# A Small Protein Sheet Against a VOC Domain, Residue by Residue

The target was a VOC domain-containing protein, a member of the vicinal oxygen chelate superfamily.

Target sequence: MKNVTVSWFEIPVQNMERAIAFYETVFDCKLHRQQMGEIDMAWFPWDEAGKGAGGSLVKNDEFYLPSADGVQIYFSSENVDTEIAKVGKAGGKVLSPKKEIAPDIGFMALFMDTEGNRISLHSNQ

The starting binder was a 76-residue minibinder.

Starting design: RRLRRPVHAGPVTPETVKRALEEASKNPLGESEIGDQVLRRVQFRLDGNDYEALAMFRVNPDGSETLLIARIALLN

The predicted pose of the binder on its target:
């Protein structure tokens, strides 16, 4: 059986300073800012225990365009209420508050970030 | 001209690439240190090609560093 996994994710942004502030507030973390060629990047902290892909915010106006209709990223959370409670004050918009998916499947929530991307959260409680 | 796309993004497996990144990281072009994680911007040459990369390391309690993840792009 073939295993298909994500090795790296990138979230397009238009205003990097605003986006960093949003994600640092919502996830209570610090992002690593670095330029790489024509791309401005901010990397999420990543645990080498291998529980998921690393990734970054990326600004490049030609090839990285935010969209509410694009690919959906689900961030893992201990409890999606933690992040969702911070979205509004961080400048984003709660699109779906915490909702149980099904017994033993977990919970999800949905928000729009400051850049116009739709982002999902998943937790087991 | 054209956006350079990465030739690699994610955990680094090949030992040759890992060693090149570790060696280049002794003289980084830039870095960001937050907690026990350090993201370094480096350039290196491998097999006749020049690369630029962002490489993230964990600083271990004994002061050694472990390469975690890299995004590597061909320069030309």

## How the starting design sat

Five binder strands supplied most of the interface. The binder's Leu39, Leu54 and Met56 covered a patch built from the target's His32, Gln34, Met36, Met41 and Trp43. To one side, the binder's Ala9 met the target's Ser7 and Trp8. To the other, its Pro11, Gln37 and Leu68 met the target's Trp46. Two salt bridges framed the site: binder Arg71 with target Glu10, and binder Arg58 with target Glu48.

The structures are models and every reported effect on binding comes from a computed score; nothing here was measured. Each round altered the parent, meaning the strongest design up to that point.

## The edges, at Trp8 and Glu48

The first round made the replacement p.Ala9Ser on the binder's first strand. Ala9 gave a backbone hydrogen bond to the target's Ser7 and rested its methyl group on Trp8. With serine there, the modelled interaction became much weaker, and the parent stayed. The model no longer held a trustworthy pose, so there were no new contacts to read. Serine is slightly larger and more polar than alanine, which may have suited the spot beside Trp8 poorly.

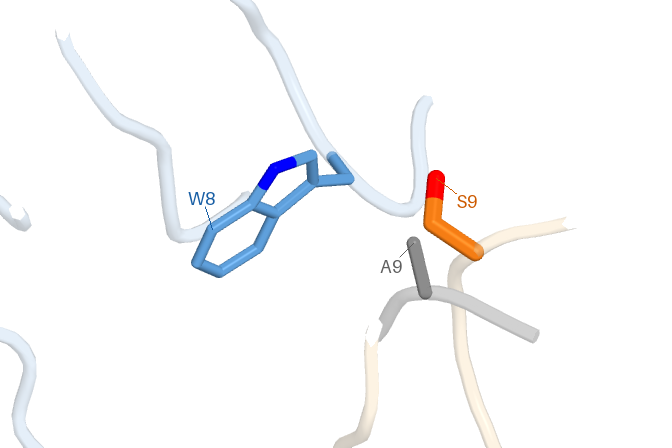
Close-up of p.Ala9Ser, with the old side chain in gray, the new one in orange and the target's Trp8 in blue. The close-ups each come from a single predicted structure, whose polar contacts are dashed; some don't hold up in repeat predictions, and the text doesn't count them.

Next came p.Arg58Lys on the fourth strand, where Arg58 formed a salt bridge with the target's Glu48. The modelled interaction was essentially unchanged, and the parent was kept. Lys58 carried the same charge but made no lasting contact with the target. The salt bridge therefore probably added little to the predicted strength.

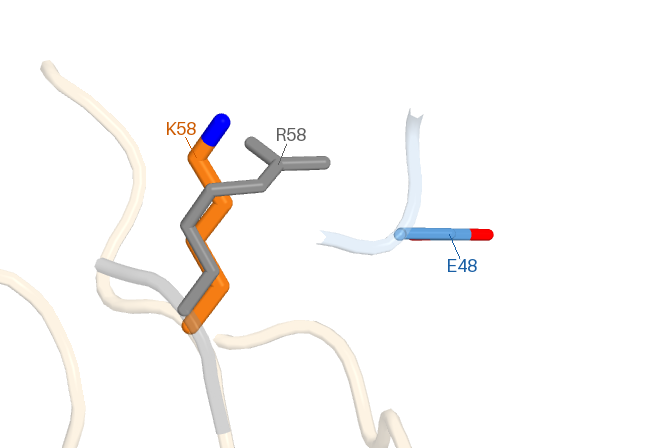
Close-up of p.Arg58Lys, with the target's Glu48.

## The fifth strand, from Trp46 to Met36

Two replacements on the fifth strand were then made together: p.Leu68Gly and p.Arg71Lys. Leu68 had lain against the target's Trp46 and Glu48. Arg71 paired with Glu10, covered Met36, Met41 and Trp43, and hydrogen-bonded to Tyr64. The modelled interaction grew stronger, and both changes passed into the new parent.

Gly68 only grazed Trp46. Lys71 kept the salt bridge and the packing but lost the bond to Tyr64. Elsewhere, binder Glu52 gained a hydrogen bond to the backbone of target Gly37, while binder Leu3 let go of Ile39 and Phe63. Lysine preserved the positive charge facing Glu10, but the round could not show which replacement brought the gain.

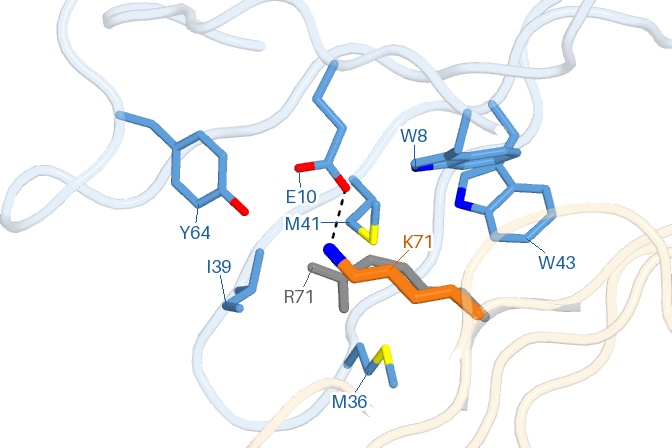
Close-up of p.Arg71Lys, with target residues including Glu10, Met36, Met41, Trp43 and Tyr64.

The following round tried p.Ala73Val, further along the same strand, where Ala73 just brushed the target's Met36. The modelled interaction held level, so the parent remained. Val73 did lie more fully against Met36, and binder Gln37 came to rest on Trp46, but Glu52 lost its bond to Gly37. The extra nonpolar surface was perhaps too small to matter.

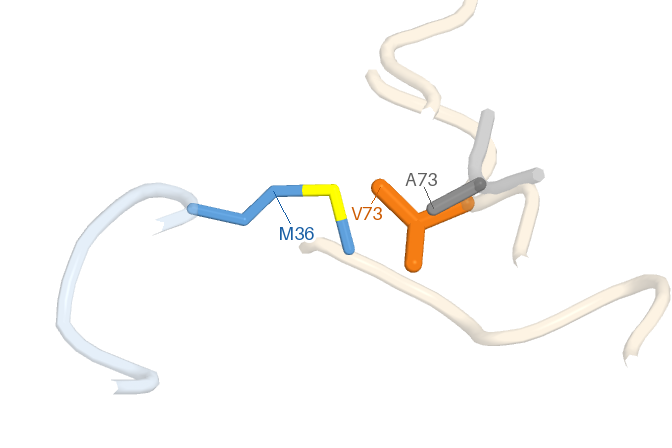
Close-up of p.Ala73Val, with the target's Met36.

## The center of the sheet

In the fourth strand, p.Leu54Lys replaced a leucine that sat against the target's Gln34, Met36, Met41 and Trp43. The modelled interaction weakened greatly, and the parent was retained. No dependable pose survived. A charged side chain was probably a poor substitute for a greasy one among two methionines and a tryptophan.

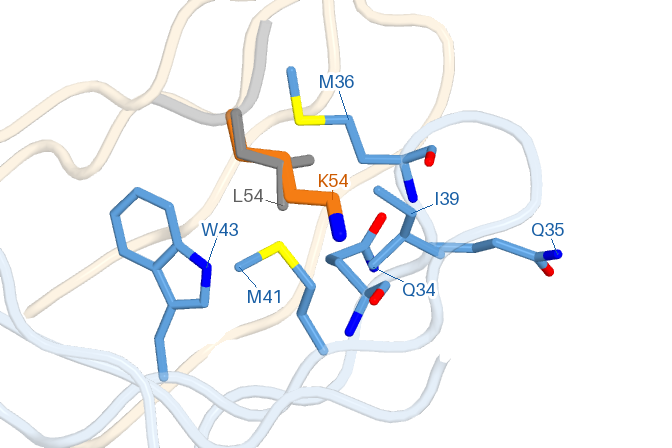
Close-up of p.Leu54Lys, the variant laid onto the earlier design's pose, with target residues including Gln34, Met36, Met41 and Trp43.

## The corner between His32 and Trp46

On the third strand, p.Gln37Glu replaced a glutamine whose side chain hydrogen-bonded to the backbone of the target's Trp46. The modelled interaction became stronger, and Glu37 was carried forward. It kept the Trp46 bond, added a hydrogen bond to His32 and leaned on Pro45. Binder Arg58 gained a bond to the Trp46 backbone, while binder Arg41 lost one to the backbone of Gln35. An acid likely suited His32, since histidine can carry positive charge.

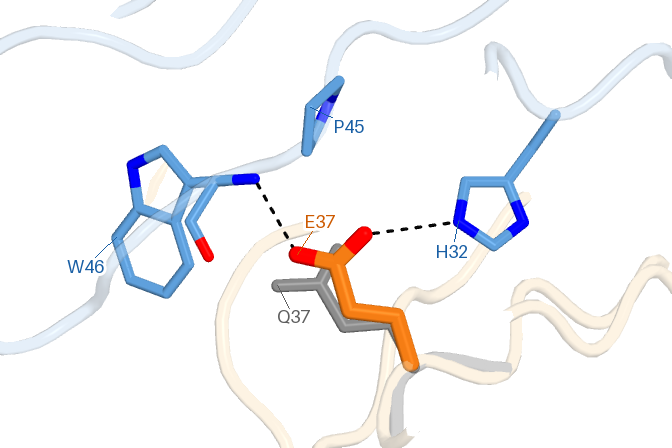
Close-up of p.Gln37Glu, with the target's His32, Pro45 and Trp46.

Then p.Ser32Asp was tried on the second strand. Ser32 met the same target histidine, His32, through a backbone hydrogen bond, a further hydrogen bond and packing. The modelled interaction turned out weaker, and the parent stood. Asp32 kept only the backbone bond, although Arg41 recovered its bond to Gln35. Because Glu37 already served His32, a second negative charge nearby may have been unwelcome.

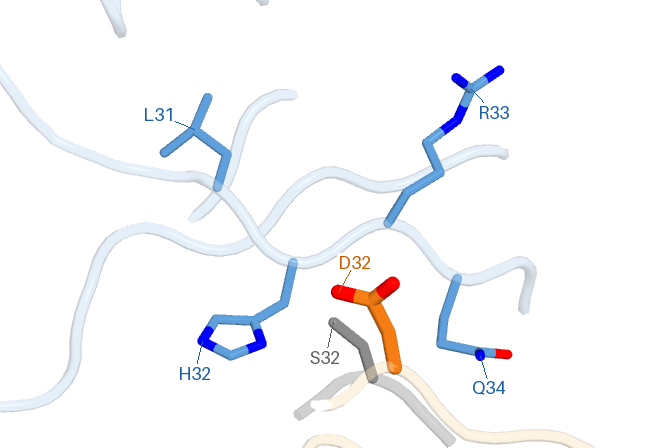
Close-up of p.Ser32Asp, with the target's Leu31, His32, Arg33 and Gln34.

The next round paired p.Ser32Asp with p.Ala73Val. The parent's Ser32 had the His32 contacts just described, and Ala73 again only skimmed Met36. Once more the modelled interaction was weaker, and neither change was adopted. This time Asp32 retained every type of contact with His32, Val73 covered Met36, and Arg41 again bonded to Gln35. Lost contacts thus could not explain both results with aspartate, whereas an excess of negative charge remained a possible reason.

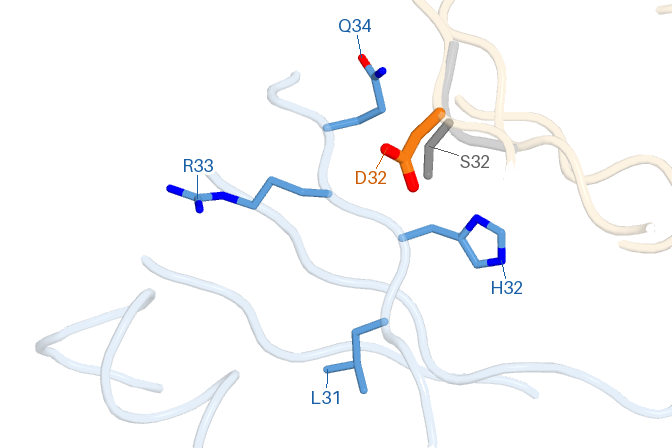
Close-up of p.Ser32Asp in the pair, with the target's Leu31, His32, Arg33 and Gln34.

## The first strand and the Glu10 salt bridge

Another pair combined p.Ala9Thr with p.Lys71Met. Ala9 held its backbone bond to the target's Ser7 and its place on Trp8. Lys71 paired with Glu10 and lay over Met36, Met41 and Trp43. The modelled interaction weakened, leaving the parent in place. Thr9 still touched Trp8 but lost the bond to Ser7. Met71 kept its nonpolar contacts and added Trp8, yet could not form a salt bridge. Leaving Glu10 without a charged partner may have been costly, though the effects of the two replacements could not be separated.

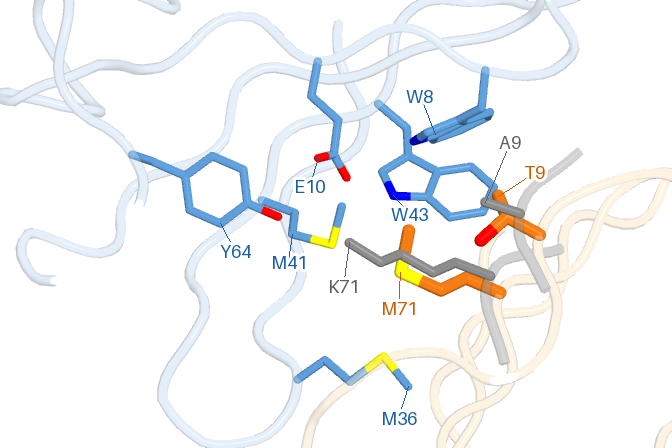
Close-up of p.Lys71Met and p.Ala9Thr, with target residues including Trp8, Glu10, Met36, Met41 and Trp43.

The loop residue beside Ala9 was changed in p.Gly10Met. Gly10 only skirted the target's Ser7 and Trp8. The modelled interaction fell sharply, and glycine stayed in the parent. Met10 found no stable contact, and neighboring Ala9 lost its backbone bond to Ser7, while binder Arg4 moved against Phe63. A long side chain was probably too bulky for this tight spot.

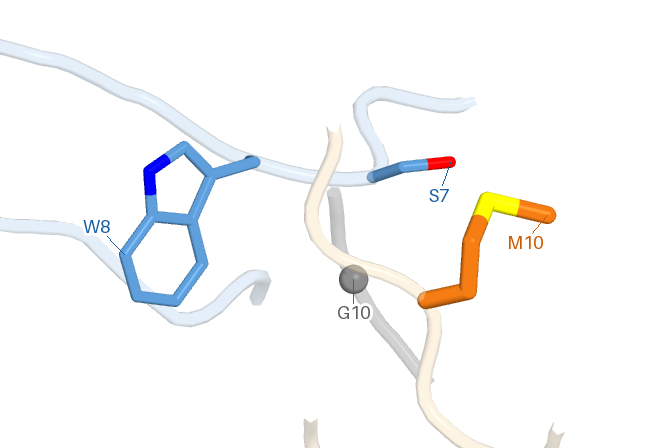
Close-up of p.Gly10Met, with the target's Ser7 and Trp8.

Then p.Arg4Asp and p.Lys71Tyr were introduced together. Arg4 made slight contact with the target's Gly37, and Lys71 had its salt bridge to Glu10 and its packing beneath. The modelled interaction was far weaker, so the parent went on unchanged. Neither new residue could be placed with confidence. Both replacements removed a positive charge, and tyrosine could not restore the pairing with Glu10, but the round did not isolate either one.

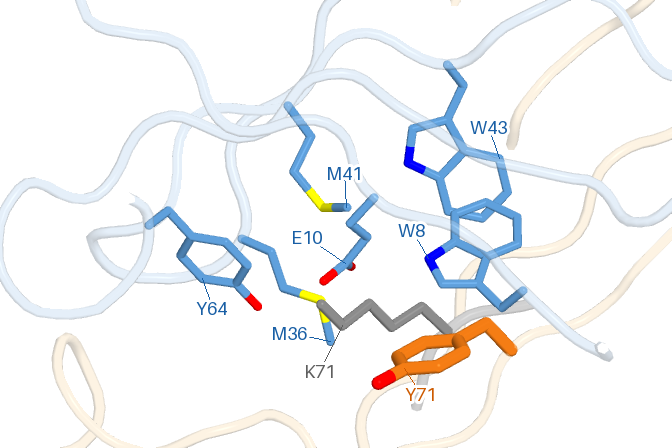
Close-up of p.Lys71Tyr, the variant laid onto the earlier design's pose, with target residues including Trp8, Glu10, Met36, Met41 and Trp43.

## The fifth strand among the tryptophans

At the middle of the fifth strand, p.Ile69Asn replaced an isoleucine that touched the target's Trp8, Trp43 and Trp46. The modelled interaction strengthened, and Asn69 joined the parent. Asn69 itself touched only Trp8. Around it, binder Glu37 and Arg58 now lay against Trp46, and Arg41 bonded to the Gln35 backbone. The new residue's own contacts did not explain the gain; the smaller, polar side chain may have let its neighbors settle better.

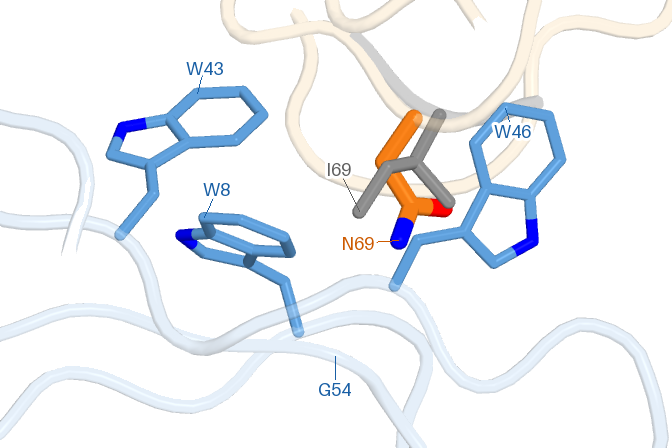
Close-up of p.Ile69Asn, with the target's Trp8, Trp43, Trp46 and Gly54.

## Small residues near Met36 and Gln34

The fourth strand was tested with p.Ala53Pro, at a position where alanine lightly touched the target's Met36. The modelled interaction collapsed to a much weaker level, and the parent was kept. No reliable pose came out. Proline is bulkier and stiffer than alanine, and was probably hard to fit there.

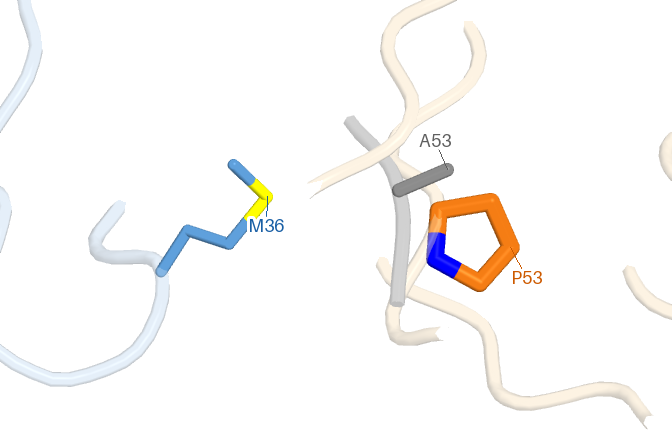
Close-up of p.Ala53Pro, the variant laid onto the earlier design's pose, with the target's Met36.

The same alanine, with the same faint touch on Met36, was next exchanged in p.Ala53Phe. Here too the modelled interaction was far weaker, and Ala53 remained. The model again gave no pose worth interpreting. Phenylalanine is much larger than alanine, so lack of room was a likely reason for both results.

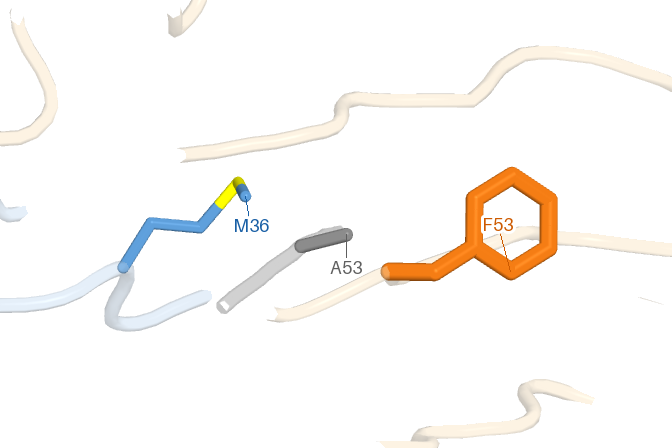
Close-up of p.Ala53Phe, with the target's Met36.

On the second strand, p.Gly30Ser changed a glycine that came just within reach of the target's Gln34. The modelled interaction was about as strong as before, and the parent was left as it was. Ser30 did form a hydrogen bond to Gln34. That polar contact perhaps did little more than replace contacts with water.

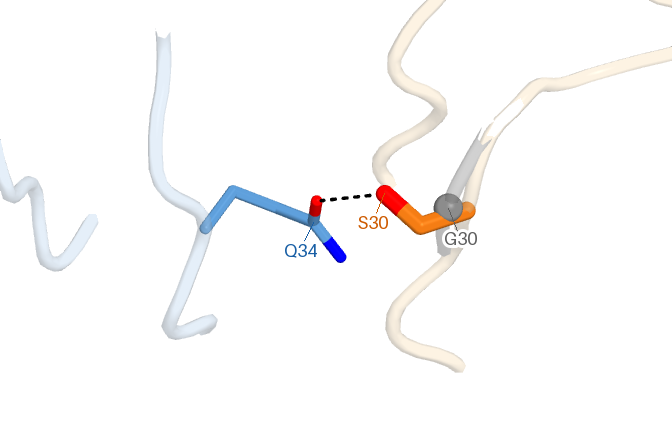
Close-up of p.Gly30Ser, with the target's Gln34.

A further pair joined p.Glu52Asp to p.Asn69Ala. Glu52 lay along the target's Met36, and Asn69 along Trp8. The modelled interaction became far weaker, and both parent residues were retained. The pose was too uncertain to yield contacts. Both new side chains were shorter and may not have reached their partners, but the loss could not be assigned to either.

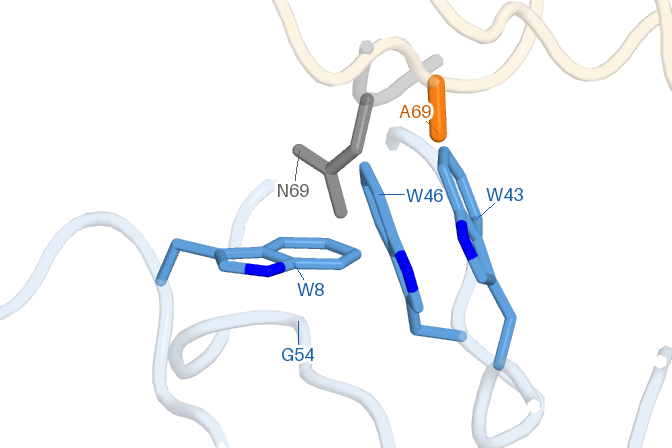
Close-up of p.Asn69Ala, with the target's Trp8, Trp43, Trp46 and Gly54.

## The methionine over His32 and Trp43

On the fourth strand, p.Met56Gln replaced a methionine that lay across the target's His32, Trp43 and Trp46. The modelled interaction was weaker, and Met56 kept its place. Gln56 still touched both tryptophans but gave up His32. A more polar side chain was probably less at home against these aromatic rings.

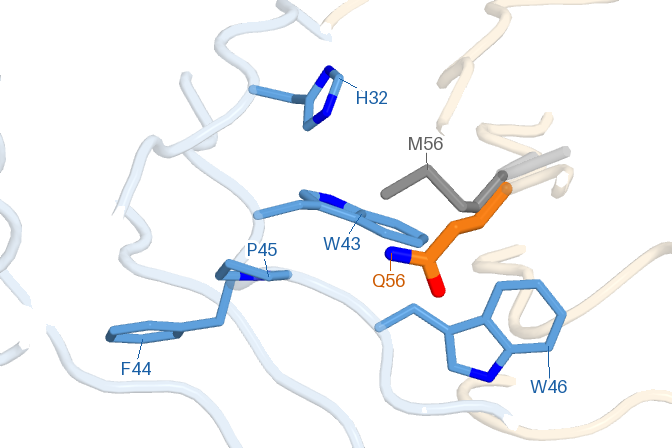
Close-up of p.Met56Gln, with target residues including His32, Trp43, Pro45 and Trp46.

## The design that emerged

The strongest design carried p.Leu68Gly, p.Arg71Lys, p.Gln37Glu and p.Ile69Asn. Its modelled interaction was much stronger than that of the start, and its predicted pose was confident. Whether it binds in reality is unknown.

Final design: RRLRRPVHAGPVTPETVKRALEEASKNPLGESEIGDEVLRRVQFRLDGNDYEALAMFRVNPDGSETLGNAKIALLN

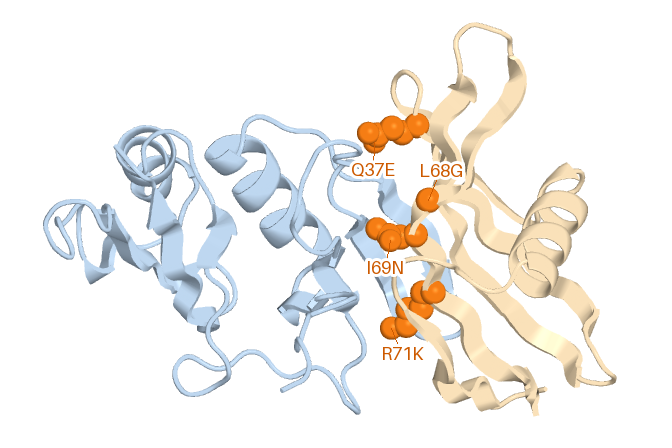
The whole final complex, with the target in pale blue, the binder in pale orange and the side chains that differ from the start as orange spheres.

## What this target wants from a binder

The predictions favored a nonpolar center. Binder Leu54 and Met56 faced the target's Met36, Met41, Trp43 and neighboring residues, and a lysine or a glutamine there weakened the modelled interaction.

Around that center, they favored well-matched charge. Lysine at 71 paired with target Glu10, and the rounds that put methionine or tyrosine there fared worse, though each included a second replacement. Glutamate at 37 suited the corner formed by His32 and Trp46, but aspartate at 32 did not. The salt bridge from Arg58 to Glu48 seemed dispensable.

Small residues mattered where space looked short. Ala9, Gly10 and Ala53 were best left alone in the model: serine at 9, methionine at 10, and proline or phenylalanine at 53 were all strongly disfavored. Asparagine was preferred to isoleucine at 69 even though it touched less of the target. Glycine at 68 arrived together with Lys71, so its own value remained open.

Added contact was no guarantee of a gain. Val73 and Ser30 each touched the target more than the residues they replaced, yet left the predicted strength about where it was.